The target is Protein FdhE homolog, from Pseudomonadota.

Target sequence: MTLSAHDDTAAAMAAAGLVPGQSPSPVRLPAAASVFKTRAARLRQLAEGHSLGDWLGFVATLSDAQQQRIDAAPGLTPGASPEQQWQSDLQALLALLQDQVPEPARPTLAALQQADAASLSALAERIVGGTMEADDMILAPFVMAALQVAWTRHAAGLDAASVAAPATAHSCPVCGSAPVAGVIHVGNESGGLRYLHCGLCHTAWHHVRATCVACGEGKEVSYRALDEREDGARAEACDTCHNYLKLLLAEKAPGLDPIADDMATLALDILVSEEGYQRIGINPFLLLGE

Starting binder: MSSRSLIAALVFQVAFYDFFFNGERLTKAQLDAVYEVFDEISGGGDPDSEETRRAAERLYRRLSKVSRKFLEFILEALRKELRR

Here is the predicted structure of the unmutated complex.
């Protein structure tokens, strides 16, 4: 037996696709079967004893309706986009919710049921684009919930290997939205890594820690936390561009959901904004960014 | 400047919760009162002053239960300190 172990070993590693020191997976797509169900459970957990508990509980109900809708309509007509599907998702959500909203909110649902397609499209553009008017705010949770269903269905159906790395750290590689939060993960494969989470399609993408998501600066980044809280929420603030990223530590928040845990830690946002920082991205159910 | 933008957002959030859970729109005067309370506290005013307390009580009585919880949450948050 004649062996050329040097070349054979390198070839075997290359054939297996194993590269020592390989970078983390750049993109993680959402699991359509569980994302909204997991959120609803977390929101209900966080709502107990919370000052925002009534709103957290309502968004949990909304999340359950989102899960029911996405389960019932897992496939799309070939070639259809989220922009072509979300208004159908909205009508399905409104039907599911009509007996589950506060009585005073029922006219809001009726108004959305009666709105024409062009009006709904214009409203969605204002909400996603951060140019909401005061009258849009009452409609926004329902519109955003429908957009989340459509975009999450789309993202979940992609092949992760086909998703290009984002052009900038603050843009979701699937839908282009800014991240709602960053998460510091635990576990063997991704422990200590930061993934940025899209608030619209729930795609997550890796971004190196301690570097400003908005402007790329690394030397002017610092962290804020509330002294008496052990909920794992931090604000990563940049003194170059005066933006901050909500940062959630999975180690300190078992069952963490980026939307739910962001909502439950609003007090941090209030204080960081008082120090003159502006938030990167928006939470569709808090609408404080702008 | 960012404080002014935050105050406006918080005022809209109070109005949103009051309308969503209670069905009543706040009048312009009520919205101005919410803004004034937040502005006084954010501007370094004494949150325990008799004047601020009276303004907060008038606003508090007009808000729904859910909106009151949200106002109390904001006021409590504004008294906290960040750690670095």
């Amino acid at each position: 037996m004649t062996l050329s172990a040097h070349d054979d070993t390198a070839a075997a590693m290359a054939a297996a696709g194993l590269v020592p020191g390989q970078s983390p997976s750049p993109v993680r797509l959402p699991a359509a079967a569980s994302v909204f169900k997991t959120r609803a459970a977390r929101l209900r957990q966080l709502a107990e004893g919370h000052s925002l508990g009534d709103w957290l509980g309502f968004v949990a109900t909304l999340s359950d309706a989102q899960q029911q809708r996405i389960d019932a309509a897992p496939g799309l007509t070939p070639g259809a986009s989220p922009e072509q599907q979300w208004q159908s998702d909205l009508q399905a959500l409104l039907a599911l919710l009509q007996d589950q909203v506060p009585e005073p909110a029922r006219p809001t649902l009726a108004a959305l049921q009666q709105a024409d397609a062009a009006s709904l499209s214009a409203l969605a553009e204002r909400i996603v684009g951060g140019t909401m008017e005061a009258d849009d705010m009452i409609l926004a949770p329902f519109v955003m919930a429908a957009l989340q269903v459509a975009w999450t269905r789309h993202a979940a159906g992609l092949d992760a290997a086909s998703v290009a790395a984002p052009a900038t750290a603050h843009s979701c590689p699937v839908c282009g939205s800014a991240p709602v939060a960053g998460v510091i993960h635990v576990g063997n494969e991704s422990g200590g890594l930061r993934y940025l989470h899209c608030g619209l399609c729930h795609t997550a993408w890796h971004h190196v820690r301690a570097t400003c998501v908005a402007c790329g600066e690394g030397k002017e980044v610092s962290y804020r936390a509330l002294d008496e809280r052990e909920d794992g929420a931090r604000a990563e603030a940049c003194d170059t561009c005066h933006n901050y990223l909500k940062l959630l530590l999975a180690e300190k928040a078992p069952g963490l959901d980026p939307i739910a845990d962001d909502m439950a830690t609003l007090a941090l946002d209030i204080l960081v904004s008082e120090e003159g920082y502006q938030r990167i991205g928006i939470n569709p159910f808090l609408l404080l960014g702008e | 400047m960012s404080s002014r933008s935050l105050i406006a957002a918080l005022v809209f959030q109070v109005a949103f919760y009051d309308f969503f859970f209670n069905g009543e729109r706040l009048t312009k005067a009520q919205l101005d009162a919410v803004y004034e309370v937040f502005d006084e506290i954010s501007g370094g005013g004494d949150p325990d002053s008799e004047e601020t307390r009276r303004a907060a009580e008038r606003l508090y009585r007009r808000l729904s239960k859910v909106s009151r919880k949200f106002l109390e949450f904001i006021l409590e948050a504004l008294r906290k300190e960040l750690r670095r």

Every structure and every effect on binding described here is a computed prediction, not a measurement.

## Step 1: Ala55 and Val66

What happens with arginine in place of the binder's Ala55, a helix 3 residue with no steady target contact, and tyrosine in place of Val66, which rests on the target's Asp54 from helix 4?

Result: Predicted affinity is essentially unchanged, and the starting binder remains the parent sequence. Arg55 finds no lasting partner, and Tyr66 simply takes over the Asp54 contact.

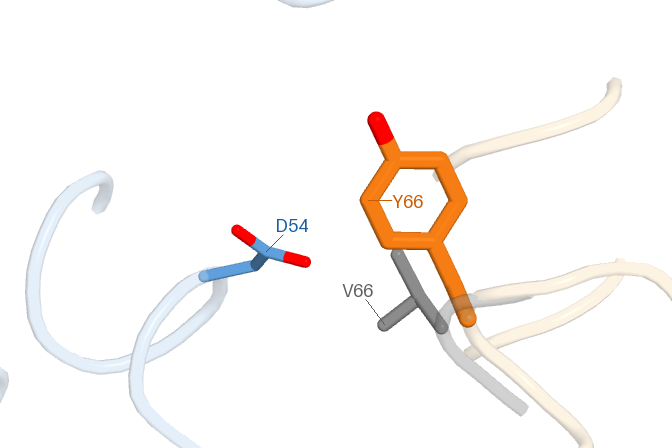
Tyrosine in place of Val66 near Asp54, with the old side chain gray, the new one orange and target residues blue. Each close-up shows one of several predicted models, with close polar atoms joined by dashes; the text follows the consensus of the predictions, so the two can differ.

## Step 2: Ser3 and Leu78

The binder's Ser3, in helix 1, grazes the target's Glu274, while Leu78, in helix 4, lies against Ile270 and Glu274. What do lysine in place of Ser3 and phenylalanine in place of Leu78 do?

Result: The pair is predicted to stabilize the complex greatly and becomes the parent sequence. Lys3 has no steady contact, and Phe78 keeps leucine's partners. The larger ring may cover this target helix better, though neither mutation is tested alone.

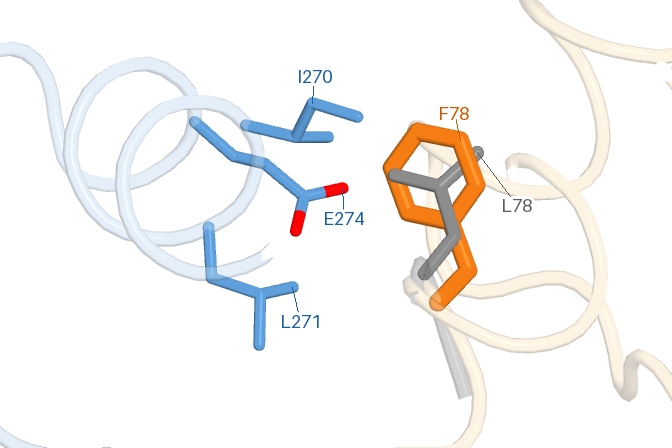
Phenylalanine in place of Leu78, with the target's Ile270, Leu271 and Glu274.

## Step 3: Glu81

The binder's Glu81, in its tail, brushes the target's Ala225, Leu226 and Leu271. Does lysine in place of Glu81 matter?

Result: Predicted affinity hardly moves, so the parent sequence stays. Lys81 also reaches the target's Asp227, but probably too loosely for the charge reversal to count.

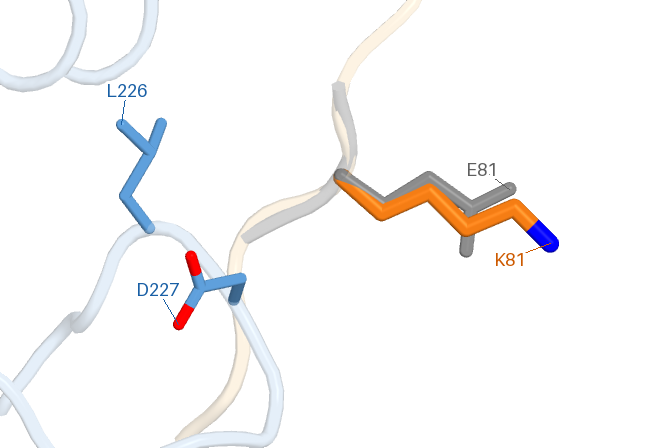
Lysine in place of Glu81, near the target's Leu226 and Asp227.

## Step 4: Phe20 and Leu82

The binder's Phe20, in helix 1, nestles among the target's Trp55, Phe58, Pro102, Ala105, Ile138 and Phe142. Its tail residue Leu82 meets the target's Arg224, Leu271, Val272 and Glu275. What follows from leucine in place of Phe20 and asparagine in place of Leu82?

Result: Predicted affinity is far lower, and both are dropped. The binder has no reliable placement. Leucine may underfill the hydrophobic pocket, and polar asparagine may suit the tail's site poorly.

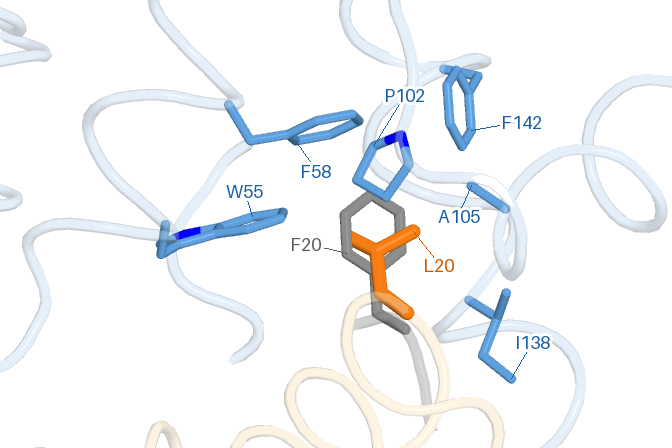
Leucine in place of Phe20, among target residues including Trp55, Phe58 and Phe142.

## Step 5: Phe19 and Phe21

In binder helix 1, Phe19 touches the target's Ile138, and Phe21 touches Asp54, Trp55 and Pro102. How do tryptophan in place of Phe19 and leucine in place of Phe21 fare?

Result: They are predicted to destabilize the complex severely and are discarded. With the binding arrangement uncertain, either added bulk at 19 or the missing ring at 21 could be responsible.

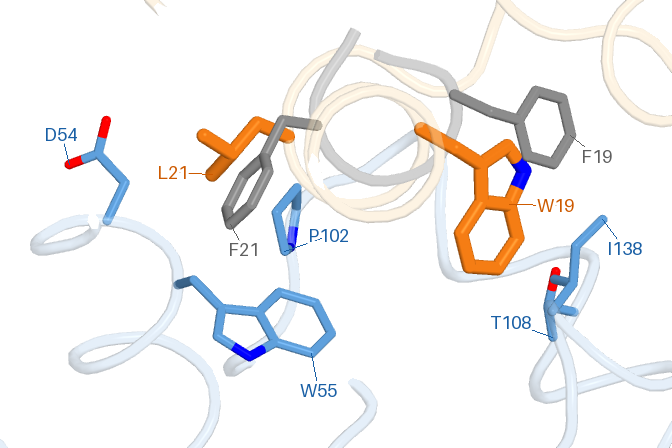
Tryptophan in place of Phe19 and leucine in place of Phe21, with the target's Asp54, Trp55, Pro102 and Ile138.

## Step 6: Lys69 and Phe73

From binder helix 4, Lys69 forms a salt bridge with the target's Asp54, and Phe73 spans Ser51, Leu52, Leu266 and Ala267. What about asparagine in place of Lys69 and isoleucine in place of Phe73?

Result: Predicted affinity is much lower, and the parent sequence stands. Asn69 trades the salt bridge for a hydrogen bond to the target's Ser51 backbone, while the shorter Ile73 reaches only Ser51 and Leu52. Both losses plausibly contribute.

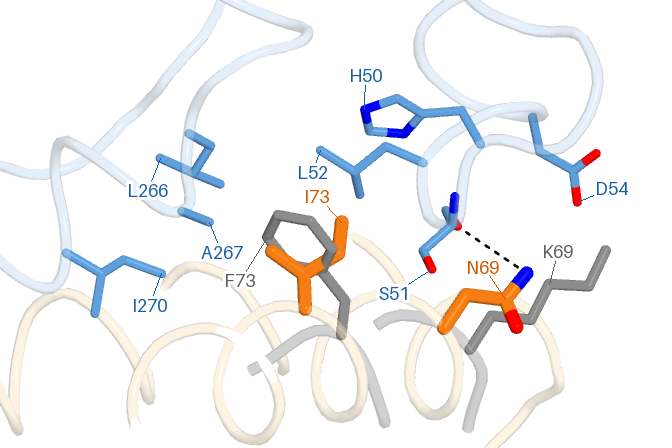
Asparagine in place of Lys69 and isoleucine in place of Phe73, with the target's Ser51, Leu52, Asp54, Leu266 and Ala267.

## Step 7: Phe21

What does methionine in place of the binder's Phe21 do to its fit against the target's Asp54, Trp55 and Pro102?

Result: This mutation alone is predicted to destabilize the complex sharply and is rejected. No dependable binding mode emerges. Methionine is also hydrophobic, so the site seems to need a flat, rigid ring, which could explain step 5 too.

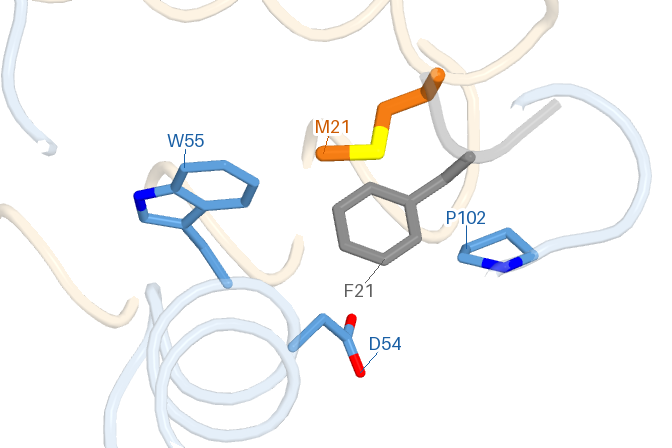
Methionine in place of Phe21, laid onto the earlier design's pose beside the target's Asp54, Trp55 and Pro102.

## Step 8: Ala9 and Phe20

In binder helix 1, Ala9 touches the target's Leu288, and Phe20 fills the pocket around Trp55 and Phe58. What comes of arginine in place of Ala9 and tyrosine in place of Phe20?

Result: Far lower predicted affinity rules the pair out. Arg9 still touches Leu288, but Tyr20 loses the target's Ile138 and Phe142. A hydroxyl may fit this nonpolar pocket badly, although the arginine could share the blame.

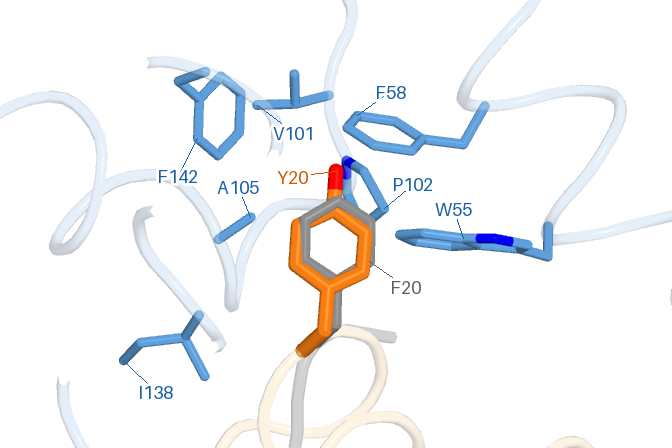
Tyrosine in place of Phe20, with the target's Trp55, Phe58, Ile138 and Phe142.

## Step 9: Ser42

The binder's Ser42, in a loop, hydrogen-bonds to the target's Glu274. What is the effect of valine in place of Ser42?

Result: Predicted affinity is higher, and this becomes the parent sequence. Val42 cannot make that side-chain bond and only skims Glu274, so the contacts do not explain the gain.

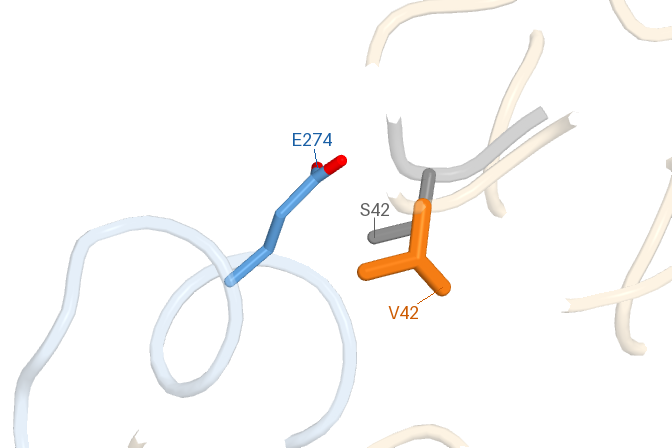
Valine in place of Ser42, near the target's Glu274.

## Step 10: Arg25

The binder's loop residue Arg25 can form a salt bridge with the target's Asp135. What does histidine in place of Arg25 change?

Result: The complex is predicted to be about as stable, and the parent sequence is retained. His25 has no steady contact, suggesting the salt bridge adds little.

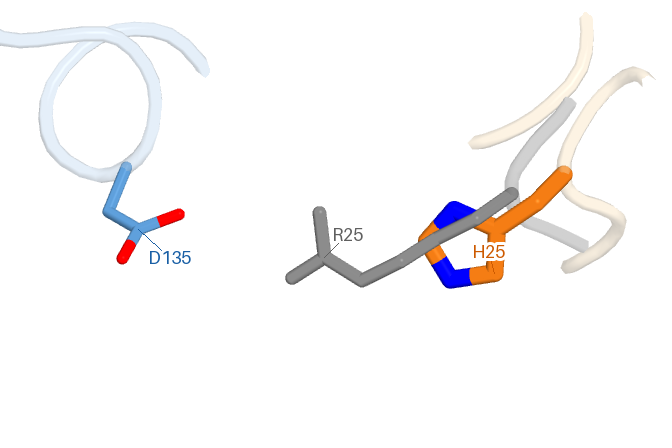
Histidine in place of Arg25, with the target's Asp135.

## Step 11: Met1 and Ala77

The binder's Met1 touches the target's Ser273 and Gly289 and forms backbone hydrogen bonds with Gly276 and Tyr277. Ala77, in binder helix 4, faces the target's Ala267. What happens with glutamine in place of Met1 and proline in place of Ala77?

Result: The pair is predicted to destabilize the complex strongly and is dropped. Gln1 lets go of the target. Pro77 adds the target's Leu271, but the binder's Lys80 and Leu82 each lose a contact, perhaps because proline distorts the helix leading to them.

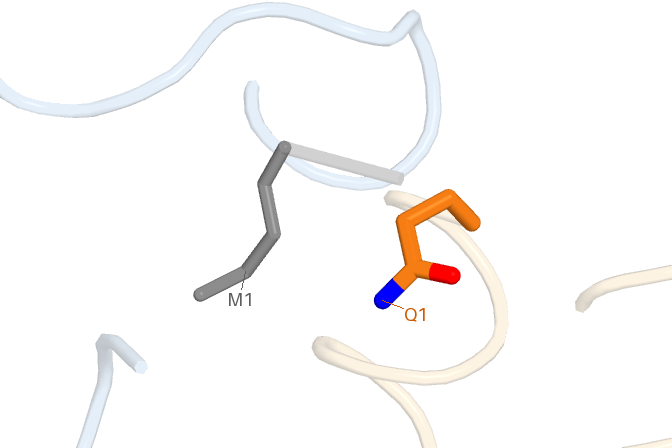
Glutamine in place of Met1, with the old binder laid onto the new pose and no target residue close enough to draw.

## Step 12: Phe12

Phe12, in binder helix 1, leans on the target's Met137. Does tyrosine in place of Phe12 make a difference?

Result: Predicted affinity holds level, as does the choice of parent sequence. Tyr12 keeps the Met137 contact, apparently with room for its hydroxyl.

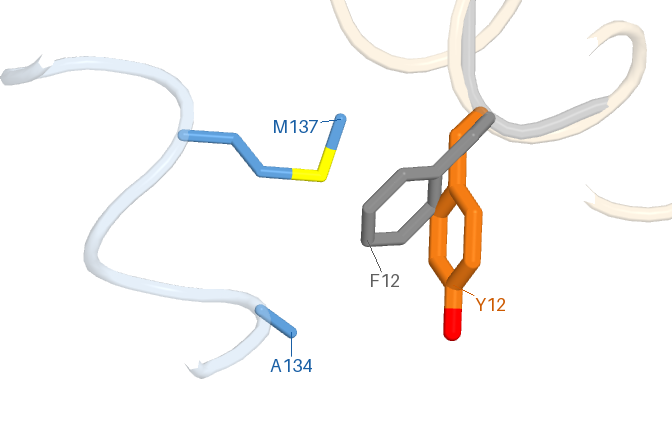
Tyrosine in place of Phe12, beside the target's Ala134 and Met137.

## Step 13: Leu10 and Phe21

In binder helix 1, Leu10 meets the target's Ile270, and Phe21 meets Asp54, Trp55 and Pro102. How do lysine in place of Leu10 and glutamine in place of Phe21 fare?

Result: Predicted affinity is far lower, and neither is kept. The binder's position becomes uncertain. Losing the ring at 21 may be enough, as in step 7, so the lysine's effect is unknown.

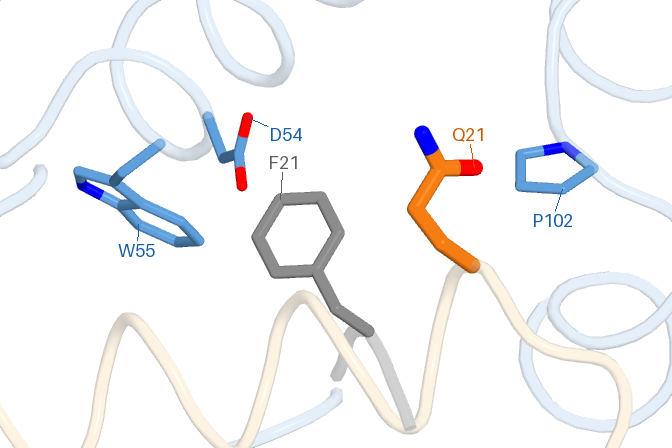
Glutamine in place of Phe21, with the target's Asp54, Trp55 and Pro102.

## Step 14: Met1 and Phe12

The binder's Met1 holds the target near Gly276 and Tyr277, and its Phe12 touches the target's Met137. What about glutamine in place of Met1 with isoleucine in place of Phe12?

Result: Predicted affinity is comparable, so the parent sequence continues. Ile12 still reaches Met137, and Gln1 again disengages. Met1's contacts thus seem dispensable, pointing to proline as the problem in step 11.

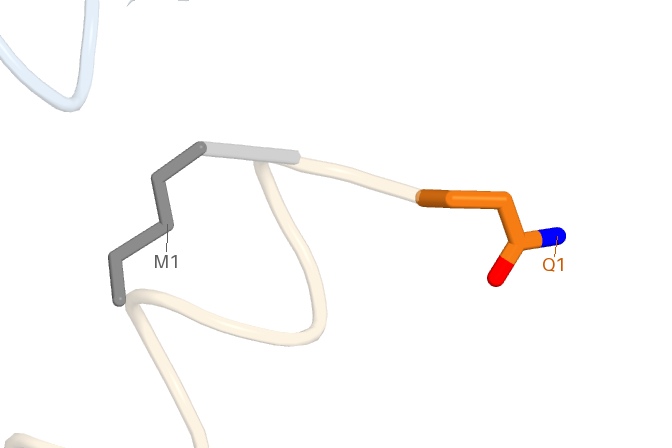
Glutamine in place of Met1, shown with the old binder laid onto the new pose and no target residue within drawing range.

## Step 15: Phe73 and Leu82

The binder's Phe73 links the target's Leu52 and Leu266 regions, while its Leu82 lies by the target's Leu271 and Val272. What follows from threonine in place of Phe73 and methionine in place of Leu82?

Result: A large destabilization is predicted, and both are discarded. Thr73 retains only the target's Ser51, Met82 has no steady contact, and the binder's Lys69 loses its salt bridge. Helix 4 and the tail appear to loosen together.

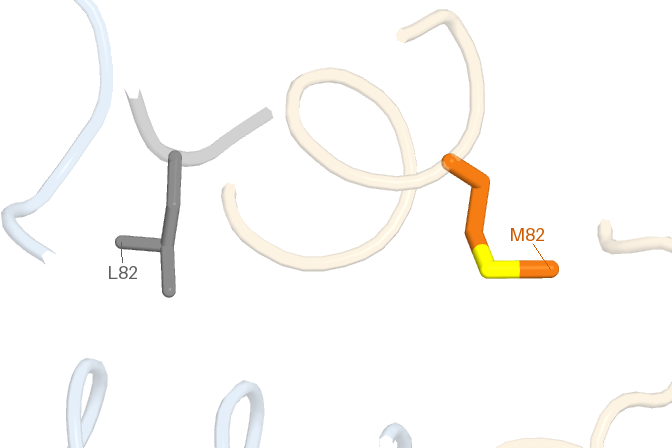
Methionine in place of Leu82, with the old binder laid onto the new pose and no target residue near enough to show.

## Step 16: Leu6 and Ile41

Leu6, in binder helix 1, rests on the target's Ser273 and Glu274, and Ile41, in helix 2, grazes Glu274. What do arginine in place of Leu6 and leucine in place of Ile41 do?

Result: Predicted affinity is lower, and the parent sequence stays. Leu41 remains peripheral. Arg6 gains a salt bridge with Glu274, which may not repay the lost leucine packing, and the binder's Met1 also sheds contacts.

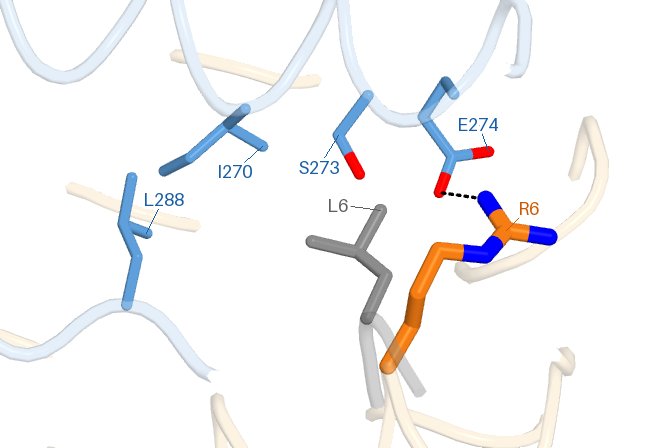
Arginine in place of Leu6, with the target's Ile270, Ser273, Glu274 and Leu288.

## Step 17: Asn22 and Phe73

Asn22, in binder helix 1, brushes the target's Pro104, and the binder's Phe73 spans the target's Ser51, Leu52, Leu266 and Ala267. What comes of alanine in place of Asn22 and tyrosine in place of Phe73?

Result: The pair is predicted to stabilize the complex and is carried forward. Ala22 stays marginal. Tyr73 keeps the ring's partners, adds the target's His50 and hydrogen-bonds to the backbone of Leu266 and Ala267. Those bonds are the likely benefit, though the mutations are not separated.

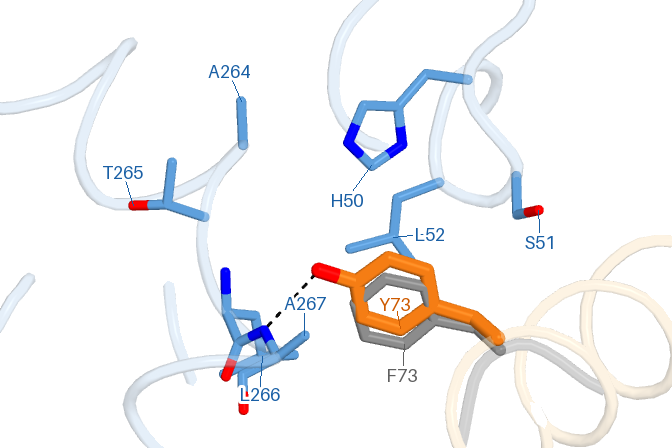
Tyrosine in place of Phe73, with the target's His50, Ser51, Leu52, Leu266 and Ala267.

## What the predictions favor

The best design carries Lys3, Ala22, Val42, Tyr73 and Phe78, and its predicted affinity is far higher than the starting binder's.

Final binder: MSKRSLIAALVFQVAFYDFFFAGERLTKAQLDAVYEVFDEIVGGGDPDSEETRRAAERLYRRLSKVSRKFLEYILEAFRKELRR

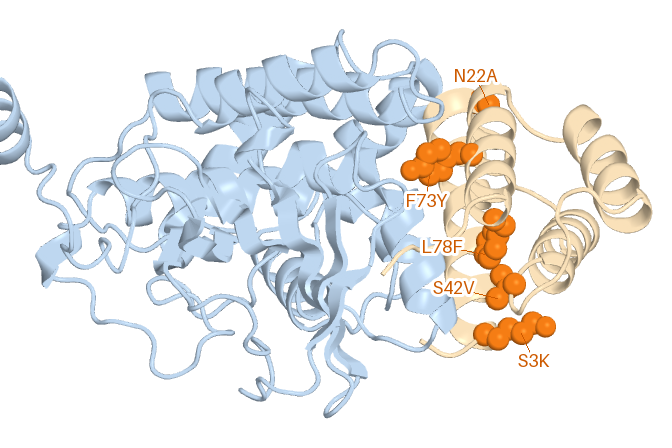
The whole final complex, with the target pale blue, the binder pale orange and side chains that differ from the start as orange spheres.

The predictions favor aromatic rings on binder helix 1 against the target's hydrophobic patch around Trp55: Phe21 most clearly, Phe20 in the pocket, and the untested Phe16 alongside. On helix 4 they favor Tyr73, whose hydroxyl can meet target backbone, and Phe78 against the target's Ile270. Designs that keep the binder's Leu6, Lys69 and Leu82 also fare better, though these are only changed in pairs.

Binder positions 12, 25 and 81 tolerate the changes tried, and valine is preferred to serine at 42. The predictions argue against nonaromatic residues at 21 and, less directly, against leucine or tyrosine at 20, smaller side chains at 73, proline at 77, and trading hydrophobic packing for a salt bridge at 6.